# Designing a minibinder against an NmrA-like protein

The target is an NmrA-like domain-containing protein from a Gammaproteobacteria bacterium. Its binding site is mostly helical, bordered by loops and an N-terminal strand.

Target sequence: MKLSSPEAVRGTTSPIPLAHIAAEDAIMASSMKWTFVRPSFYMQNFRGSVKTARATGKLSMPMGLGTIAVTDNQDAGEFIAHVLTDPNSAQHHGQCYDITGPDPILTFHDVAAMIGEVIGQKVVYEDCDPKAFQEAIRPFHRNAWHSDAVARLFAEIANGSTPGHKTDTFQKIMGRPGRSLREYLQSLA

Starting minibinder, 63 residues: FKYTLKPGEKLVISLGLGDEPYVLEIFKVAKKVLESEGYDAKIEQDDSDENNPVIYLLMKKRA

Folding the sequences together gives this model.
């Protein structure tokens, strides 16, 4: 049994999701037994945001009024391991698992408020210039193509093309809720 | 990709398209769980195309 890329998102025109869709199509055309796992917005995208919020009182991201469902990378890894080791492997063949954590669908205003609660000070969301954001994240990517692709993905969230989508798949398969965004943010504090 | 699996092996594939550190974190968590459950697991990264890295998690029964 094989698990696929966690990043595929339907209905998009941006480069990252399109590459994932092409890979999924090739796997589905093969004779392999496959399972696709697609985590929602990584909670770990907020890893630096707690420090920045303490310093500035702001969550600065180019997300507009966009909405997300979130997943902790810890839960995504545990989900993959669970599916790989499940004695009933046949139940996972030909399945696409869109996994989300226990949090409701959030705006970035909601996230900023949660960071503020965790650190004990007022934090406001600031919708920032997408190009300034892309430049700030460039050092964390192997080349400009990758940072541009990430910025385009965030622009799709911001313009409402990829609204938050919550599922109960993680709970059904794992028999537990995932780790909440508050729990993750508290671990950073 | 042309990985030929032996019986009892399983492969997880991800594209590293701007989220490589997160994919590696996810696979590292999965590897740790697999090892705790008696499996051998290995993470490999194929950087032969620098613009299109591919990240693998290979699982097999412990010898």
């Amino acid at each position: 049994m094989k698990l696929s890329s966690p990043e595929a998102v339907r209905g998009t025109t941006s480069p990252i999701p399109l590459a994932h869709i092409a890979a999924e199509d090739a796997i589905m055309a093969s004779s392999m037994k496959w399972t696709f796992v697609r985590p929602s917005f990584y909670m770990q995208n907020f890893r630096g945001s707690v420090k920045t919020a303490r310093a500035t009182g702001k969550l600065s991201m180019p997300m507009g009024l966009g909405t997300i469902a979130v997943t902790d990378n810890q839960d995504a890894g545990e989900f993959i391991a669970h599916v790989l080791t499940d004695p009933n492997s046949a139940q996972h063949h030909g399945q696409c698992y869109d996994i989300t954590g226990p949090d409701p669908i959030l705006t970035f205003h909601d996230v900023a408020a949660m960071i503020g609660e965790v650190i004990g000070q007022k934090v406001v969301y600031e919708d920032c210039d997408p190009k300034a954001f892309q430049e700030a994240i460039r050092p964390f990517h192997r080349n400009a193509w990758h940072s541009d692709a990430v910025a385009r993905l965030f622009a799709e969230i911001a313009n409402g093309s990829t609204p938050g989508h919550k599922t109960d798949t993680f709970q059904k398969i794992m028999g537990r809720p995932g780790r909440s965004l508050r729990e993750y943010l508290q671990s950073l504090a | 990709f042309k990985y030929t699996l032996k019986p009892g092996e399983k492969l997880v594939i991800s594209l590293g398209l701007g989220d490589e550190p997160y994919v590696l974190e996810i696979f590292k968590v999965a590897k740790k769980v697999l090892e705790s459950e008696g499996y051998d697991a290995k993470i490999e990264q194929d950087d032969s195309d620098e613009n299109n890295p591919v990240i693998y998690l290979l699982m097999k029964k412990r010898a």

All structures and binding outcomes here come from computation, not experiment.

The binder's first strand pairs with the target's strand at L3, while its helix lies across the target's N73 to T85 stretch. Binder loops reach the target's Y42 and H141 to H146 region. Each variant makes replacements in the best binder so far, the incumbent, and is compared with it.

## 1. E20M + Q45N

Binder E20, in the helix, forms a salt bridge with target R142, which Q45 on the second strand only grazes. The variant is predicted to keep its affinity.

M20 merely brushes R142, N45 makes no lasting contact, and binder P53 loses its packing. The bridge seems dispensable, perhaps because binder D47 also pairs with that arginine. The starting design remains the incumbent.

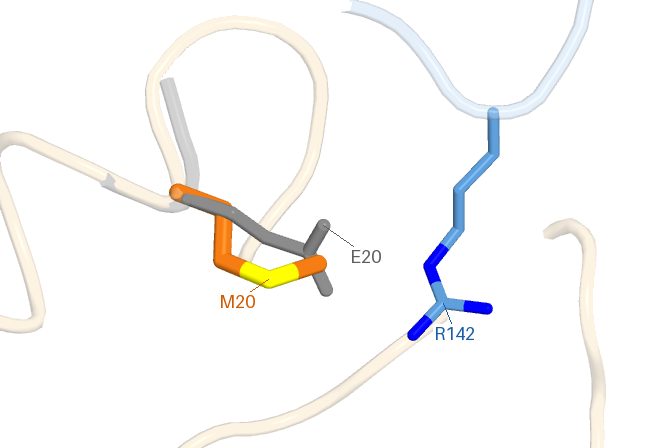
E20M beside target R142, with the old side chain gray, the new one orange and target residues blue. Dashes in these pictures mark polar contacts in a single prediction; the discussion ignores those that don't recur across predictions.

## 2. F1H + L15F + L17R

The binder's terminal F1 rests on target I27, strand residue L15 on target A19 and H20, and loop residue L17 on target I16 and W145. No net effect on binding is predicted.

H1 lets go, F15 lies against target K2 and A23, and R17 retains W145. The new aromatic packing may offset the losses, which include nearby polar contacts. The incumbent stands.

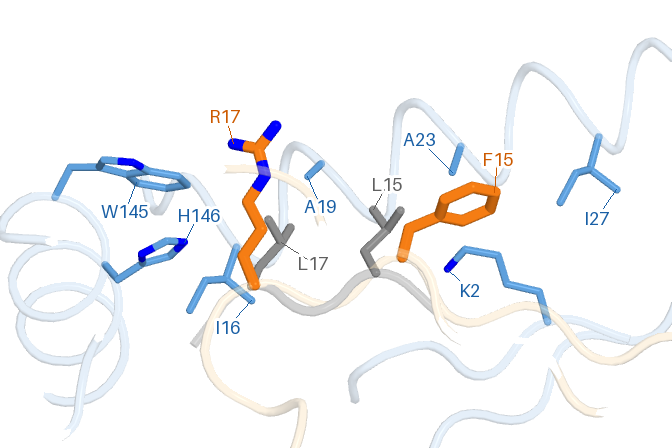
L17R and L15F near target K2, I16, A19, A23 and W145.

## 3. F1E + Y22E

Binder F1 covers target I27, while Y22 in the helix packs against target Y42, Q44 and N45 and hydrogen bonds to N45. For predicted binding, the pair is strongly detrimental.

E1 makes no stable contact, and E22 keeps only Y42. Lost packing, or extra negative charge near the binder's acidic D19 and E25, could be responsible, but neither replacement is tested alone. Both are discarded.

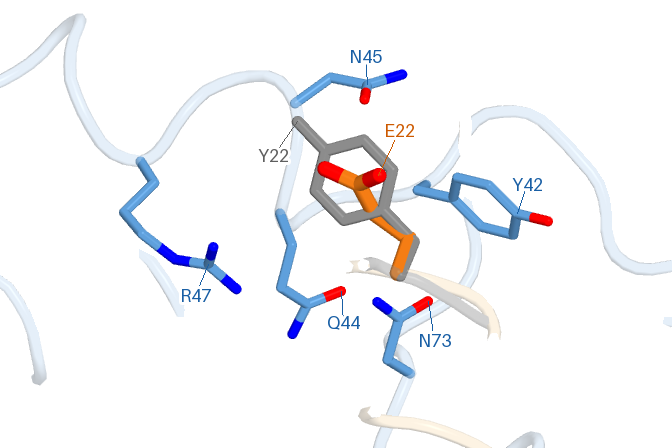
Y22E among target Y42, Q44, N45, R47 and N73.

## 4. G18S + Y22F

Binder G18, in a loop, makes a backbone hydrogen bond to target H141, and Y22 bonds to target N45. With these replacements, modelled binding holds steady.

S18 only skims the target, and neighboring loop contacts loosen. F22 preserves the ring's packing without the hydrogen bond, suggesting that the hydroxyl is optional. The incumbent is unchanged.

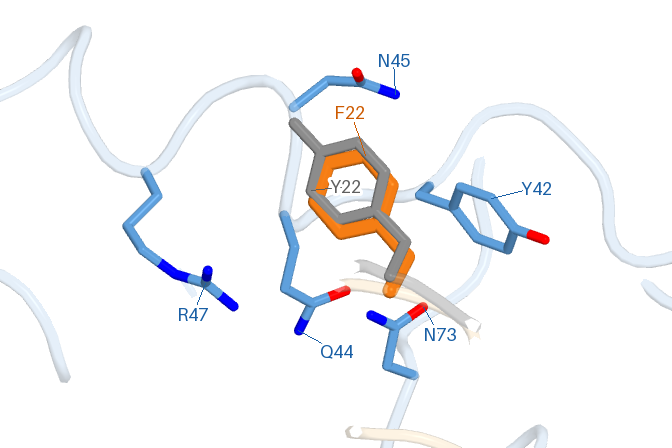
Y22F beside target Y42, Q44 and N45.

## 5. K10I + Y22Q

On the first strand, binder K10 packs against target L84 and hydrogen bonds to its backbone; Y22 occupies the patch around target Y42. The binder's computed affinity is preserved.

I10 hardly reaches L84. Q22 still touches Y42 and bonds to target N45, so a neutral amide can apparently stand in for the ring. Neither replacement is kept.

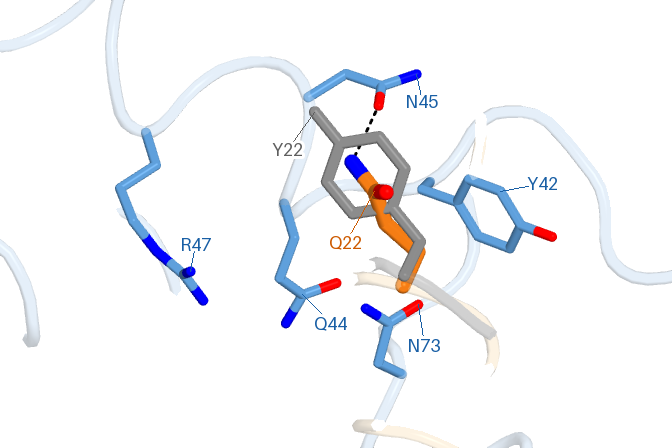
Y22Q near target Y42, Q44 and N45.

## 6. A30I + D47Q

Binder A30 faces target G77 and I80 from the helix, and loop residue D47 pairs with target R142. This variant is expected to retain its affinity.

I30 extends the packing to target A81, while Q47 loses the salt bridge and leaves the surface. A gain may cancel a loss, or both may matter little. The incumbent stays.

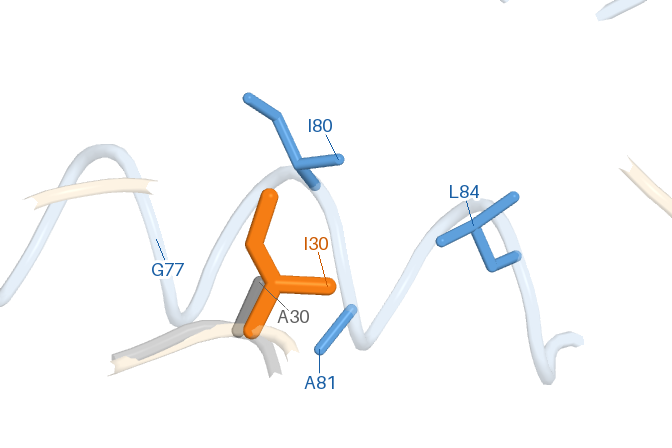
A30I against target G77, I80, A81 and L84.

## 7. K10S + M59Q

Binder K10 and M59, on the first and third strands, both pack against target L84. What follows in the model is impaired binding.

The short S10 only grazes L84, and the polar Q59 disengages. The binder shifts, losing its salt bridges to target R142. Since K10I was tolerated, uncovering the leucine from both positions together is a plausible cause. The variant is dropped.

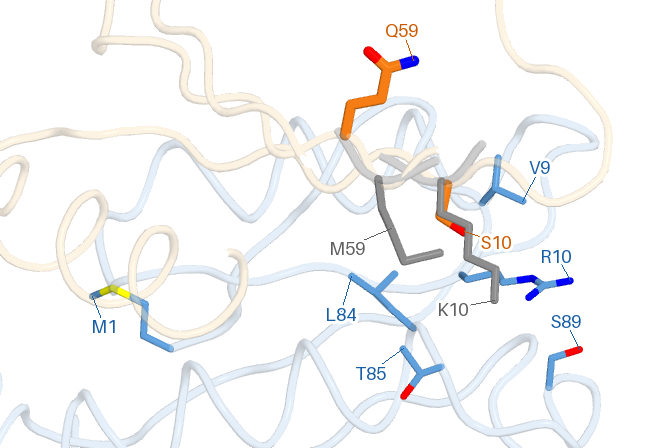
K10S and M59Q around target V9, L84 and T85.

## 8. F1Y + K10R + D47E

In the incumbent, F1 touches target I27, K10 holds target L84, and D47 pairs with target R142. These replacements are predicted to be highly detrimental to binding.

R10 keeps its backbone bond and adds packing on target H20 and I21, and E47 keeps the salt bridge. Y1 detaches, and binder L17 loses target I16. The contacts hardly explain so large a decline from such conservative chemistry. None is retained.

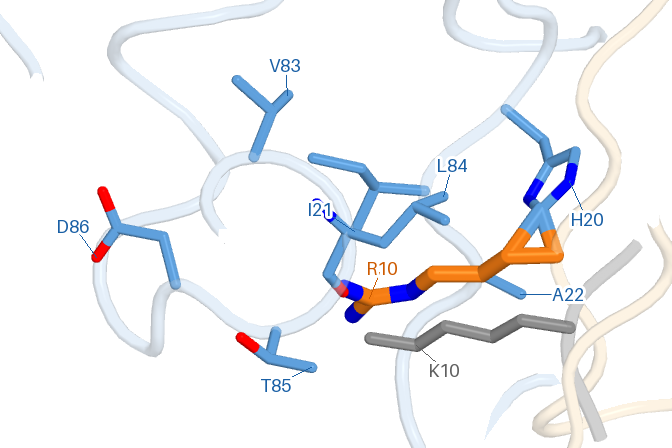
K10R near target H20, I21 and L84.

## 9. G16A + V29I + E50D

Binder loop residue G16 grazes target H146, helical V29 packs on target Q74 and G77, and loop residue E50 brushes target R142 and N143. With this set, predicted binding improves.

A16 remains peripheral, and the larger I29 also reaches target N73. D50 forms a salt bridge with R142, a hydrogen bond to N143 and a backbone bond to H146. The shorter acid may fit this loop better, although the credit cannot be divided. All three replacements enter the new incumbent.

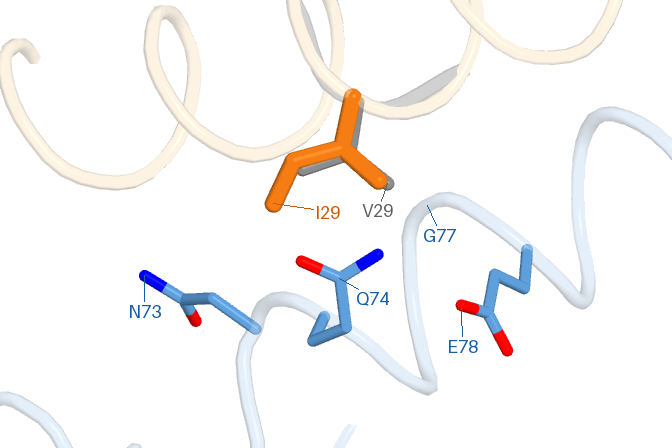
V29I against target N73, Q74, G77 and E78.

## 10. F1A + L17V

Binder F1 now lies on target I27 and M32, and L17 on target I16 and W145. Where these replacements are made, modelled affinity slips.

A1 loses contact, whereas V17 keeps both partners. Binder I26 and F27 also come away from target L3. Reduced hydrophobic coverage is a possible reason, though F1 lost its contact without a net penalty in variant 2. The incumbent holds.

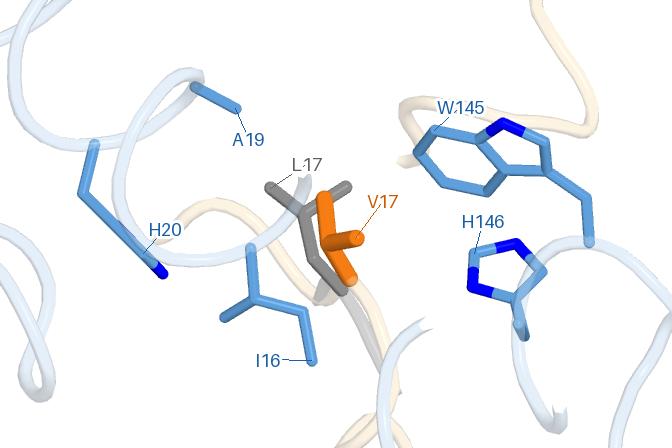
L17V near target I16, H20 and W145.

## 11. V12I + A16G + D19E

Binder V12, on the first strand, packs against target M1 and L84. In the following loop, A16 skims target H146, and D19 packs against and hydrogen bonds to target Y42. The variant is predicted to lose affinity.

I12 adds target I80, but G16 makes no steady contact and E19 loses the Y42 bond. Backbone bonds to H146 disappear too. A longer acid and a more flexible glycine may together unsettle the loop. These replacements are set aside.

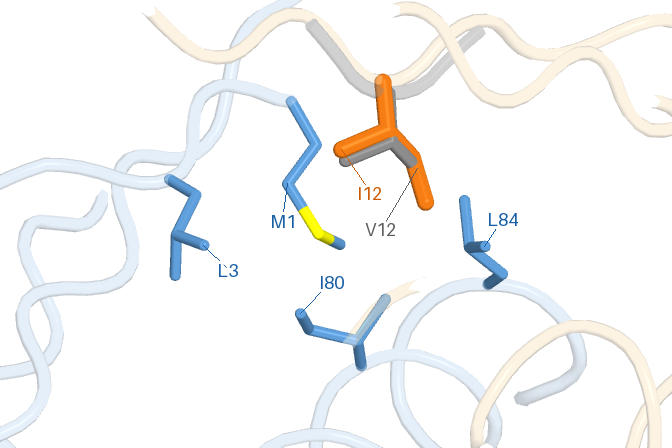
V12I among target M1, L3, I80 and L84.

## 12. I13V + Y22N

Binder I13 pairs through its backbone with target M1 and L3, while Y22 lies on target Y42, Q44 and N45. The calculation shows no net effect on binding.

V13 maintains the strand pairing, as expected for bonds that do not use the side chain. N22 touches Y42 and bonds to target N45 and N73, plausibly compensating for the missing ring. The incumbent is retained.

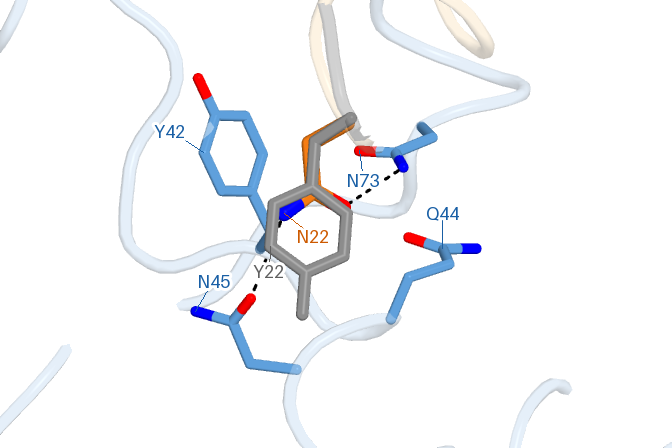
Y22N beside target Y42, N45 and N73.

## 13. L15Q + E37R

Binder L15 packs on target A19 and H20, and E37, late in the helix, hydrogen bonds to target T85. For binding, the pair is predicted to be beneficial.

Q15 hydrogen bonds to target K2 and the backbone of A19, and binder L17 gains packing on H20. R37 preserves the T85 bond despite reversing the charge. Glutamine may suit this partly polar strand edge, but its contribution is not isolated. Both replacements join the incumbent.

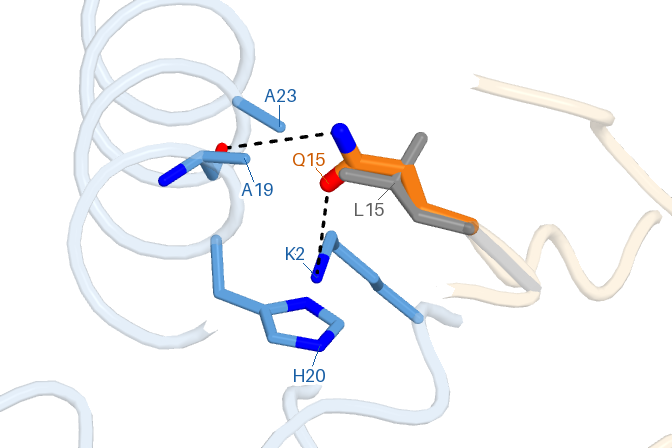
L15Q among target K2, A19, H20 and A23.

## 14. Y22Q + S36E

Binder Y22 covers the patch around target Y42, whereas S36 in the helix has no lasting target contact. With these changes, computed binding stays level.

Q22 again touches Y42 and bonds to target N45. E36 stays clear of the target, which probably makes its charge unimportant. Neither is carried forward.

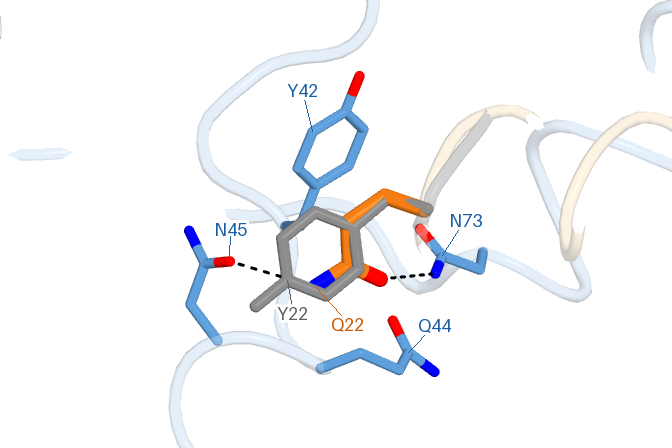
Y22Q near target Y42, N45 and N73.

## 15. S14F + I26F

Binder S14 on the strand and I26 on the helix both touch target L3, and I26 also packs on target Y42, N73 and A76. The binder's predicted affinity falls sharply.

F14 adds target H20 and F26 adds target I80, but binder Q15, L17 and G18 lose their contacts with target A19, H20 and H146, respectively. Two large rings around L3 may crowd the interface and displace the adjoining loop. The incumbent remains.

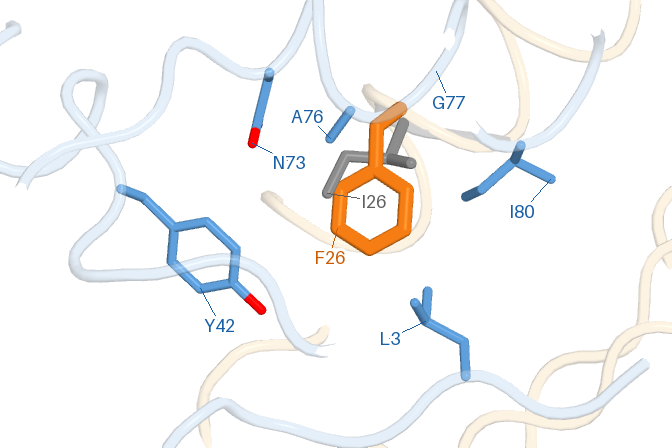
I26F among target L3, Y42, N73, A76 and I80.

## 16. S14G + Y22Q + V23I

Binder S14 and helical V23 flank target L3, while Y22 meets target Y42, Q44 and N45. The variant keeps its affinity in the model.

G14 has little contact with L3, I23 maintains packing there, and Q22 bonds to target N45 and N73. Modest size changes around L3 appear easier to accommodate than paired aromatic rings. The incumbent is not replaced.

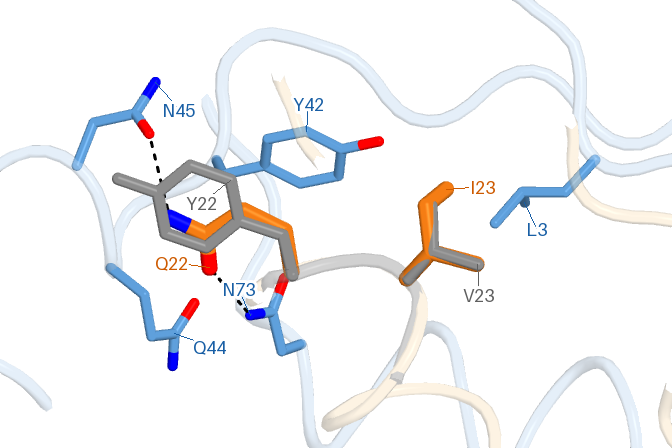
Y22Q and V23I near target L3, Y42, N45 and N73.

## 17. P21A + Q45K

Binder P21, early in the helix, makes no steady target contact, and Q45 grazes target R142. The predicted result is no net change in binding.

A21 also stays off the target. K45 brings positive charge close to R142, but any repulsion appears small, perhaps because this position is peripheral. Neither replacement is adopted.

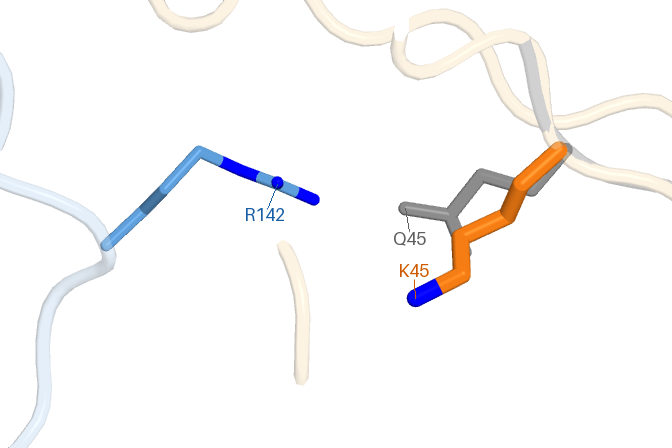
Q45K beside target R142.

## What the predictions favor

The best design is variant 13, carrying G16A + V29I + E50D and L15Q + E37R. Its interface is modelled confidently, and its predicted binding is far better than that of the starting design.

Final sequence: FKYTLKPGEKLVISQALGDEPYVLEIFKIAKKVLESRGYDAKIEQDDSDDNNPVIYLLMKKRA

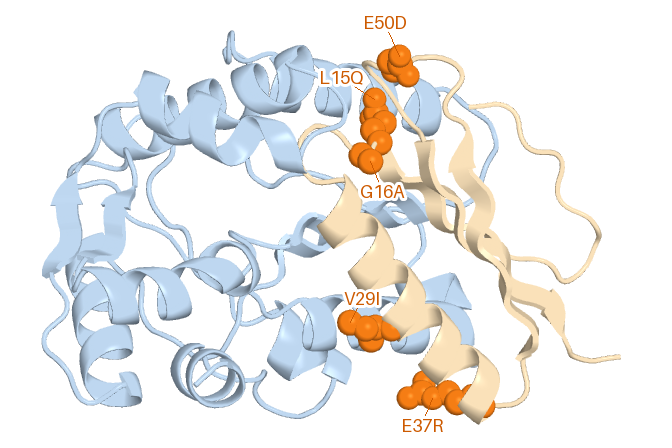
The final complex, with the target pale blue, the binder pale orange and side chains that differ from the start as orange spheres.

The predictions favor backbone pairing of binder positions 11 and 13 with target M1 and L3, beside a compact hydrophobic surface. Binder V12, V23, I26, F27, I29, A30, V33 and L34 cover the target's strand and its N73 to L84 stretch, with K10 and M59 also resting on L84.

Polar partners surround this core. The favored combination has glutamine at binder position 15 for target K2 and A19, arginine at 37 for target T85, and aspartates at 19 and 50 for target Y42 and R142. Binder L17 covers target I16, H20 and W145, and position 22 accepts an aromatic ring or a neutral amide.

The cautions all come from combined replacements. Avoid bulky rings at both 14 and 26, glutamates at both 1 and 22, shrinking 1 and 17 together, or stripping the packing from 10 and 59. Even the conservative sets F1Y + K10R + D47E and V12I + A16G + D19E weaken predicted binding, so similar chemistry does not guarantee a similar fit.